A binder for this site on an HD domain-containing protein from Eurotiales faces a mixed surface, where aliphatic and aromatic side chains lie among charged groups and loops. The chemical problem is to cover the greasy parts without leaving polar groups short of partners.

Target sequence: MSDPISEYGFTAVHASAKQLLLSSNNNNNNNSSGLGPSPLSPVSIPVPDTALSKRIQSYAKKHLPEATYNHSMRVYYYGQAIRRYRFAEWSFADETYFLSCLLHDIGTTEENLHATRLSFEFYGGYLALDVLQNGDANAIAPREQAESVAEAIIRHQDLCEVGKITAVGQLVQLATIFGADIRDMYLPA

The starting design, an 89-residue minibinder: SSRYRFKSREEAIEFVKKQLAIFGIDTDGVDFSSMTDEEFRDYLESQGAEILDEILKVIFGDDAESVKEDFLAELQAFIDNVVNGYSAQ

Predicted complex (target, then binder):
């Protein structure tokens, strides 16, 4: 019996990266050999193989500039490596994190920046709910999954020292910490 | 070109101070206003590299060195975007 809170990444975690790192044991010897491929490489971290993941990957590839799409893919690979090494207890589905990564910057396109007075995070979250829940019946997200993705998108630039956010949202923030972040965040219209 | 658009250098400094504070770096004693852009970039590179080295060891343990090059490239892109975000005017 699956637990939607855990499966879709609603688990509340510290918003502070520093506090999270203090609460985890960092002694992980499984990868000490140095002989395998990089933990960040696609060989080490496969893309989810679901109809929903394929649809959203295609959507992102079509609607994002190539640089933004490549950034979103790096957020996935970097985040899954971080999760695997330090936050293995975060048991949410690879699919939920993949959807979050691929959609997190959809609010930053020229079209979307001019389509709304909402900040790109809020509009991106709103748009993600629509995109995730409309498509072929076998390629749509359950509402709870779509809401987890939207929450992560809305919060992904909201770096806080106190309080709680969702585990999926925290992983997006950790993966974007340096340079994997959005590059055109605050363009005036 | 830059992904950030700061109205002034002071706005970029406040943004950077917030980012550094998240990682526990106290910038209260730093006189950013007296720095040239080159000095500001060098400061960010130095602080960012130190933070990155510590964080990668905490997260990846013995494998930190194998991921360092990728994360250093990301740090450099971040610094370029910050500096270009106010100097492009």
């Amino acid at each position: 019996m699956s637990d939607p809170i855990s499966e879709y990444g609603f688990t509340a975690v510290h918003a502070s990266a520093k506090q999270l790192l203090l609460s985890s044991n960092n002694n992980n010897n499984n990868n000490s050999s140095g002989l395998g491929p990089s933990p960040l490489s696609p060989v080490s971290i496969p893309v989810p193989d679901t109809a929903l993941s394929k649809r959203i990957q295609s959507y992102a590839k079509k609607h994002l500039p190539e640089a933004t799409y490549n950034h979103s893919m790096r957020v996935y690979y970097y985040g899954q490596a971080i999760r695997r090494y330090r936050f293995a207890e975060w048991s949410f589905a690879d699919e939920t994190y993949f959807l979050s990564c691929l959609l997190h910057d959809i609010g930053t396109t020229e079209e979307n920046l001019h389509a709304t007075r909402l900040s790109f995070e809020f509009y991106g979250g709103y748009l993600a709910l629509d995109v995730l829940q409309n498509g072929d019946a076998n390629a749509i997200a359950p509402r709870e999954q779509a809401e987890s993705v939207a929450e992560a998108i809305i919060r992904h630039q909201d770096l806080c020292e106190v309080g709680k956010i969702t585990a999926v949202g925290q992983l997006v923030q950790l993966a974007t910490i340096f340079g994997a972040d959005i590059r055109d965040m605050y363009l005036p219209a | 070109s830059s992904r950030y658009r700061f109205k002034s250098r002071e706005e970029a400094i406040e943004f950077v101070k917030k980012q550094l504070a998240i990682f526990g770096i106290d910038t209260d004693g730093v006189d950013f206003s007296s720095m040239t852009d080159e000095e500001f970039r060098d400061y960010l590179e130095s602080q960012g590299a130190e933070i990155l080295d510590e964080i990668l060891k905490v997260i990846f343990g013995d494998d930190a060195e194998s991921v360092k090059e990728d994360f250093l490239a990301e740090l450099q892109a971040f610094i370029d975007n910050v500096v270009n975000g106010y100097s492009a005017q």

All structures and outcomes here are predictions, untested by experiment. Substitutions are in the binder. Each mutant is built on and compared with the reference, the best design so far, and only a superior mutant passes its substitutions on.

I22M+D62P+F71Y is far inferior by the score. In the reference, binder Ile22 lies against target Leu159, binder Phe71 meets target Leu40 and Tyr78, and binder Asp62 grazes the surface. The mutant has no reliable predicted placement, so its contacts cannot be read.

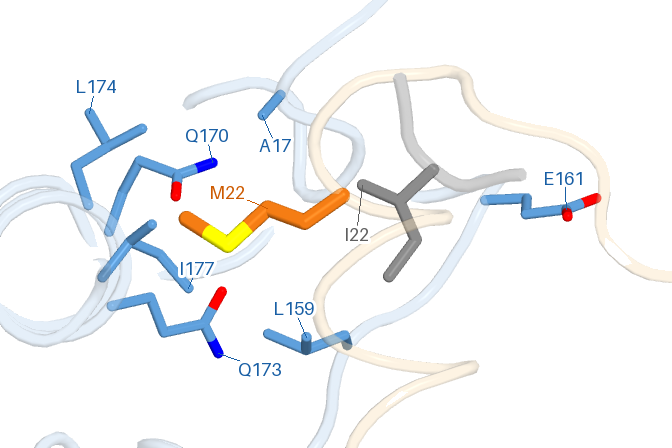
I22M near target Leu159 and Ile177, with the old side chain gray, the new one orange and target residues blue. Only one of the repeated predictions is pictured each time, with dashes for its possible hydrogen bonds; the discussion ignores those that don't recur across predictions.

V67A+E74M+A77S also scores as greatly inferior, with no dependable pose. Methionine cannot keep binder Glu74's salt bridge to target Arg74, and alanine offers target Pro39 and Leu40 less surface than valine. Either could matter.

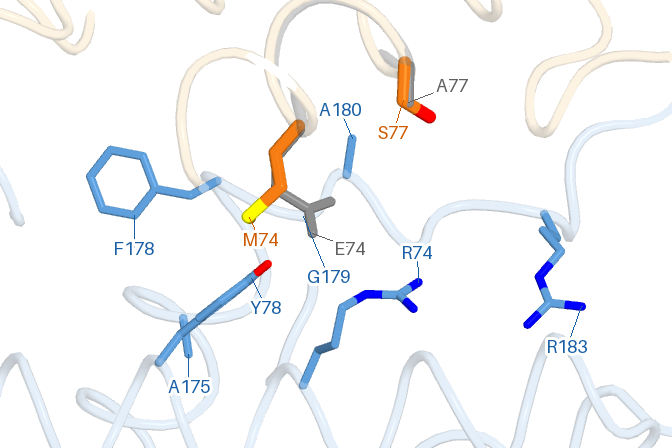
E74M and A77S with target Arg74, Tyr78 and Arg183.

R3I+R5L+V58L+D62Y is inferior by a wide margin. Of the replaced residues, only binder Val58 has substantial contacts, with target Leu21 and the Arg86 its backbone hydrogen-bonds to. No trustworthy complex emerges to explain the drop.

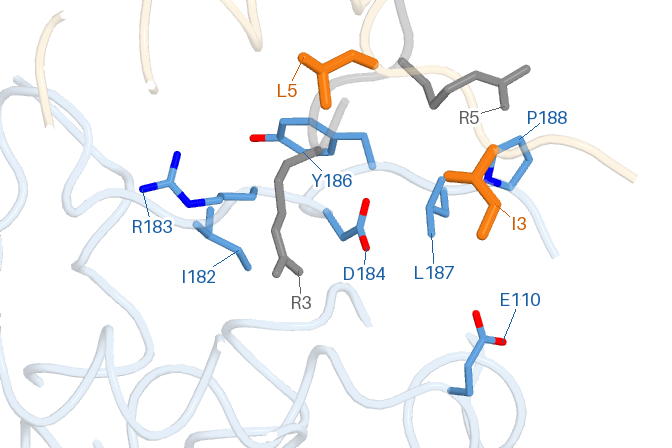
R3I and R5L, overlaid on the reference pose, near target Arg183 and Leu187.

For Q19N+F23L+F78S+N81S, the score is far inferior and the placement uncertain. All four side chains shrink. Binder Phe23 rests on target Ile177 in the reference while the others only skim the target, so lost nonpolar surface is a possible cause.

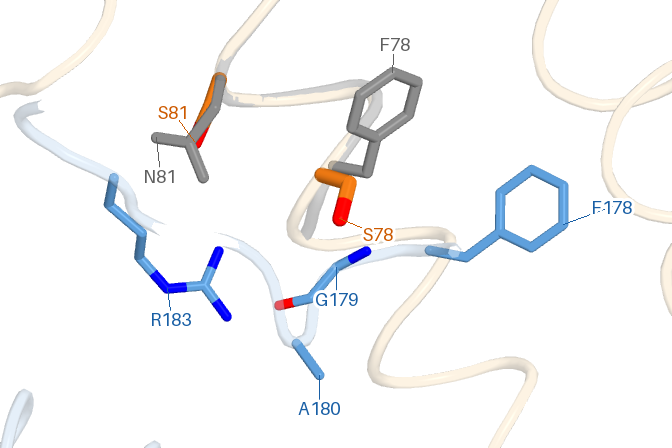
F78S and N81S, overlaid on the reference pose, near target Phe178 and Arg183.

R3E+Y4K+Q19I+V67L proves markedly inferior and cannot be placed reliably. Three of the original residues are peripheral. The fourth, binder Val67, sits against target Pro39 and Leu40, where leucine may fit differently.

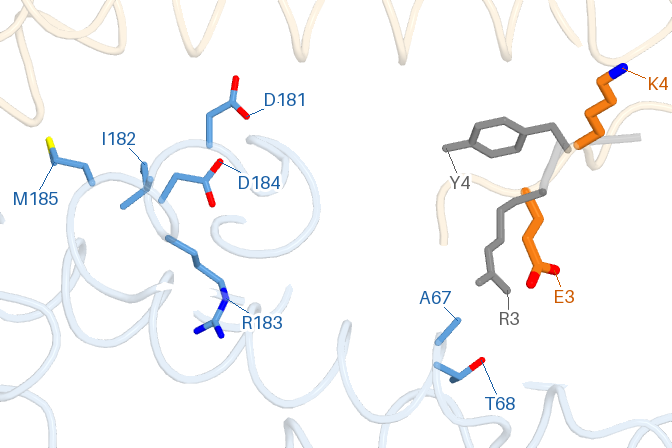
R3E and Y4K beside target Asp181, Ile182 and Arg183.

A21V+V67G+L75Y+F78K is heavily inferior by the score, again without a credible pose. Glycine removes binder Val67's side chain and tends to weaken helices, while tyrosine brings bulk and a hydroxyl to binder Leu75's contact with target Phe178.

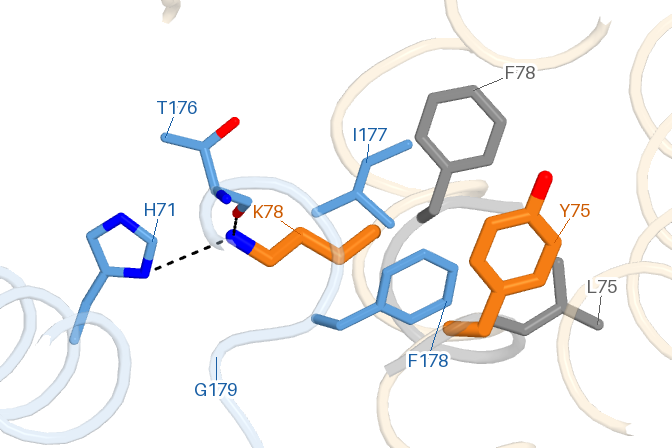
F78K and L75Y near target Ile177, Phe178 and Gly179.

With I59T+D70T+E74R, the result is plainly inferior, and the pose shifts. Binder Arg74 gains a salt bridge to target Asp181, but now faces the like charge of target Arg74 and loses the hydrogen bond to target Tyr78. Binder Thr70 still meets target Leu40. Binder Thr59 trades target Leu21 for Arg86, and binder Phe60 leaves target Ile82. Both repulsion and poorer packing probably contribute.

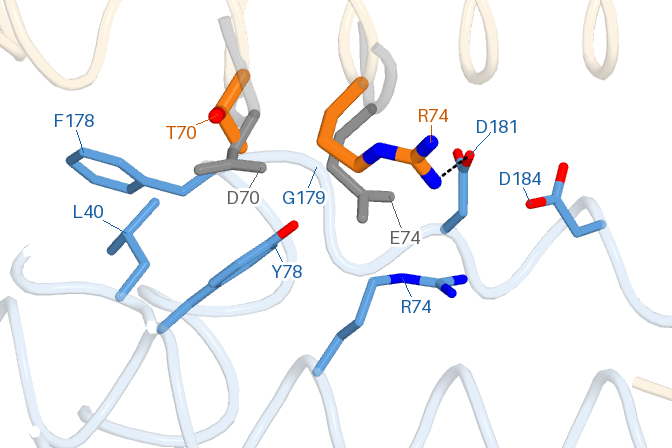
E74R and D70T with target Leu40, Arg74, Tyr78 and Asp181.

The score rates R3L+L52G+I59P+D62L far inferior, and no firm pose is found. Binder Leu52 normally covers target Phe178, and binder Ile59 covers target Leu21 and Ile82. Glycine and proline in their place may damage both that packing and the second helix itself.

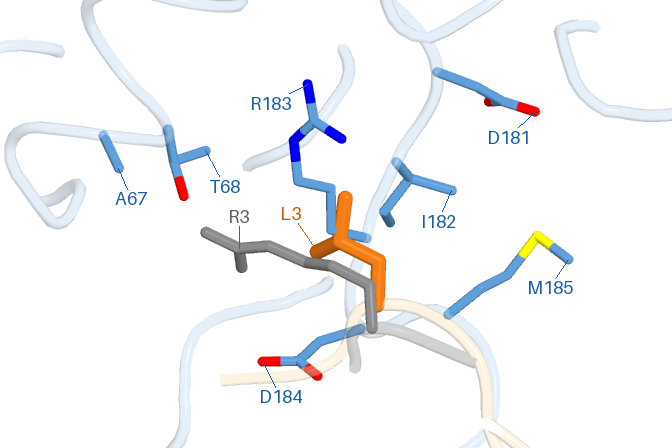
R3L, overlaid on the reference pose, near target Ile182 and Arg183.

Y4F+I59K+D63I+N81R comes out sharply inferior, its placement unresolved. Lysine puts a charge at binder Ile59's nonpolar contact, and isoleucine cannot reproduce binder Asp63's hydrogen bond to target Tyr85.

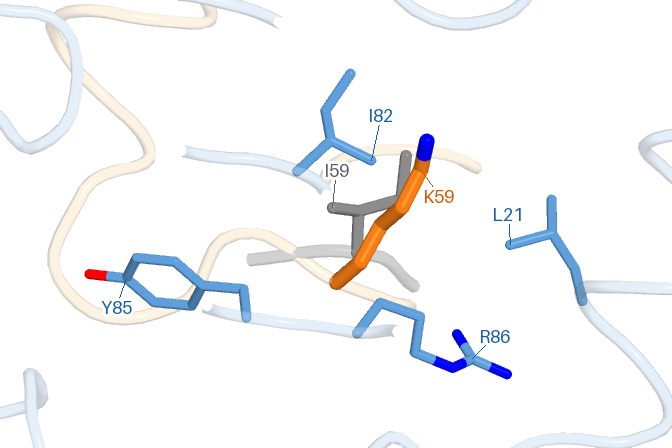
I59K, overlaid on the reference pose, with target Leu21, Ile82 and Arg86.

F23M+D62S+E74V is likewise much inferior, with no convincing complex. The binder gives up its ring against target Ile177 and its acid against target Arg74. Every uncharged or basic replacement of binder Glu74 has accompanied a decline, though never alone.

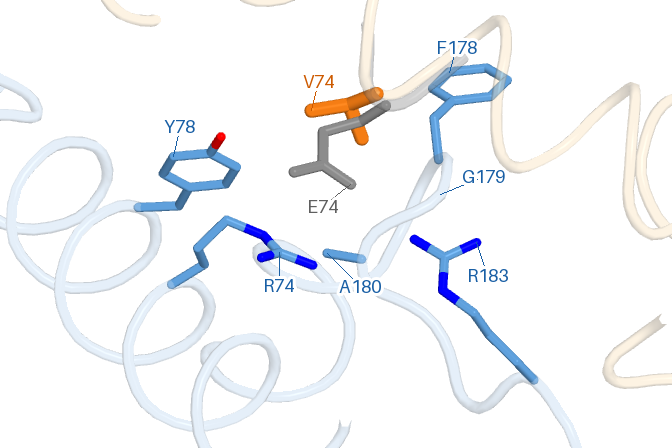
E74V, overlaid on the reference pose, with target Arg74 and Tyr78.

R3A+V67L+F71W+A77L is far inferior by the score and lacks a dependable pose. Binder Val67 and Phe71 both touch target Leu40, so enlarging them together may crowd that spot.

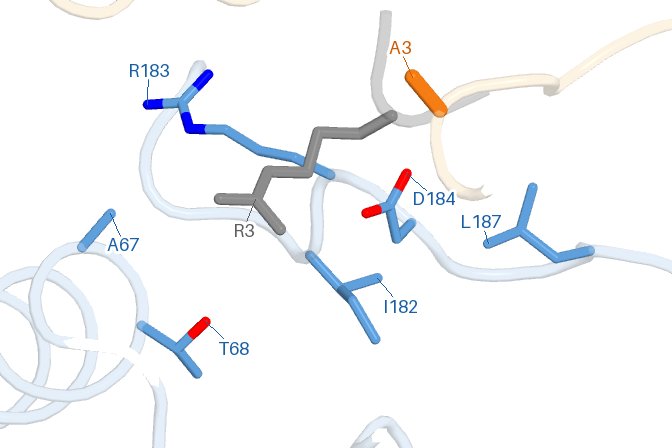
R3A, overlaid on the reference pose, near target Arg183 and Leu187.

R3V+Y4R+S66K is superior by the score and becomes the reference. The pose shifts, and binder Val3 settles against target Tyr186 and Leu187, whereas the arginine only brushed target Arg183. Binder Lys66 packs against target Pro39 more fully than serine did, and binder Arg4 remains marginal. Added packing may explain the gain, but other nonpolar residues at binder position 3 appeared in inferior mutants, so valine cannot take the credit.

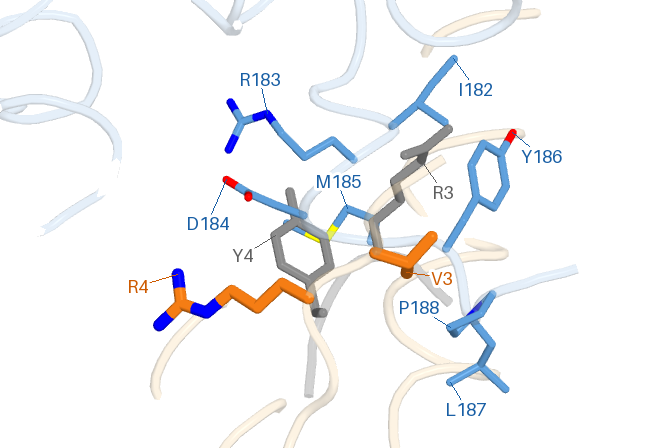
R3V and Y4R with target Arg183, Tyr186 and Leu187.

R4E+R5H+L52F scores as greatly inferior and has no reliable placement. The two binder arginines make only glancing contacts. A ring replacing binder Leu52, which met target Phe178 in the starting design, may fit poorly, but the contacts leave the cause open.

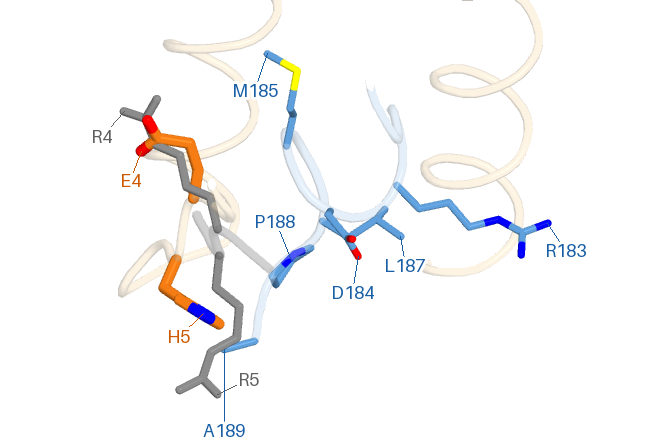
R4E and R5H near target Arg183, Met185 and Leu187.

Q19R+I51L+I55F+E74D ranks as superior and takes over as the reference. Binder Arg19 lies along target Leu159 and Ile177 and hydrogen-bonds to the backbone of target Thr176 and Ile177, where glutamine hardly made contact. Binder Leu51 reaches target Phe178, which the isoleucine no longer touched steadily. Binder Phe55 extends from target Phe178 to Leu21, Ile82 and Ile177. Binder Asp74 keeps the salt bridge to target Arg74 and the hydrogen bond to target Tyr78. Elsewhere, binder Phe15 gains target Ile182. Wider nonpolar coverage with the acid preserved plausibly underlies the improvement.

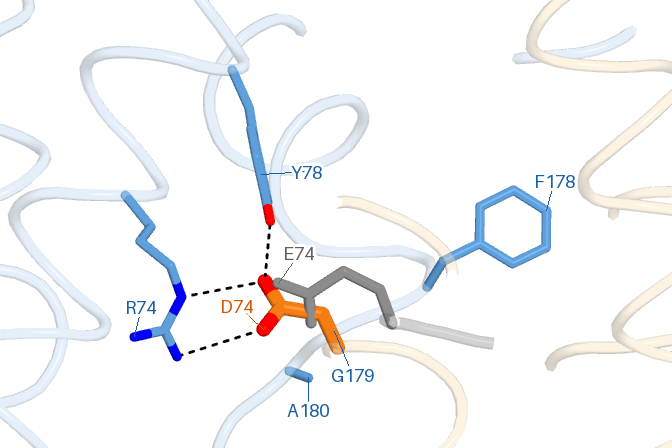
E74D with target Arg74 and Tyr78.

By the score, F60I+G61N+N81W is far inferior. The binder adopts a different pose: its Ile60 touches target Ser44 instead of the Ala81, Ile82 and Tyr85 that phenylalanine covered. Binder Trp81 meets target Met185 rather than Ile182, and binder Asn61 stays marginal. Losing the ring may remove an anchor.

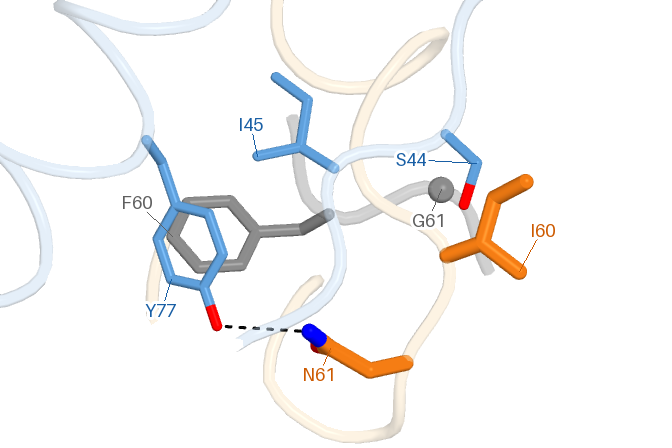
F60I and G61N near target Ser44, Ile45 and Tyr77, with the old binder overlaid on the new pose.

I22A+V58Q+D70V+F78M is superior by the score and is kept. Binder Val70 packs against target Leu40 and Tyr78, though the aspartate's backbone hydrogen bond to the latter disappears. Binder Met78 engages target Phe178 and Gly179, which phenylalanine only skimmed. Binder Ala22 retains target Leu159, while binder Gln58 largely releases target Leu21. Binder Lys18, Arg19 and Phe55 gain target Leu159, Gln157 and Leu174, respectively, although binder Phe55 loses target Ile177 and binder Phe71 loses target Leu40. The new packing appears to outweigh these losses.

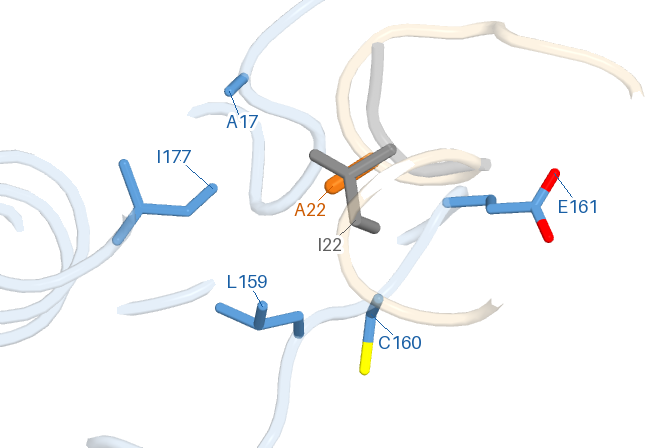
I22A with target Leu159, Glu161 and Ile177.

This mutant is the best overall, far superior to the start by the score, with a confidently predicted interface.

Final sequence: SSVRRFKSREEAIEFVKKRLAAFGIDTDGVDFSSMTDEEFRDYLESQGAELLDEFLKQIFGDDAEKVKEVFLADLQAMIDNVVNGYSAQ

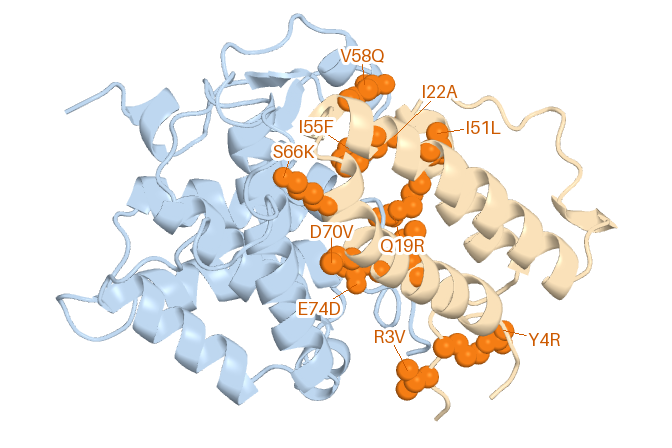
The final complex, with the target pale blue, the binder pale orange and side chains that differ from the start as orange spheres.

The predictions favor broad nonpolar coverage of this target. Binder Phe23, Leu51, Leu52, Phe55 and Met78 surround target Phe178, while binder Phe55, Ile59 and Phe60 cover target Ile82 and its neighbors. Valines at binder positions 67 and 70 suit target Leu40, and binder Phe71 meets target Tyr78. Binder Phe6, Phe15 and Val82 gather around target Ile182.

The favored polar contacts are an acid at binder position 74 for target Arg74 and Tyr78, binder Asp63 for target Tyr85, binder Arg19 for target Gln157 and the Ile177 backbone, and binder Lys18 for target Asp158. Binder Lys66 adds a hydrogen bond to the target's Gly36 backbone.

The predictions disfavor removing or reversing the charge at binder position 74, putting polar residues or proline at 59, losing the rings at 23 and 60, and resizing 52 or 67. Since every mutant combines several substitutions, each of these preferences remains an inference.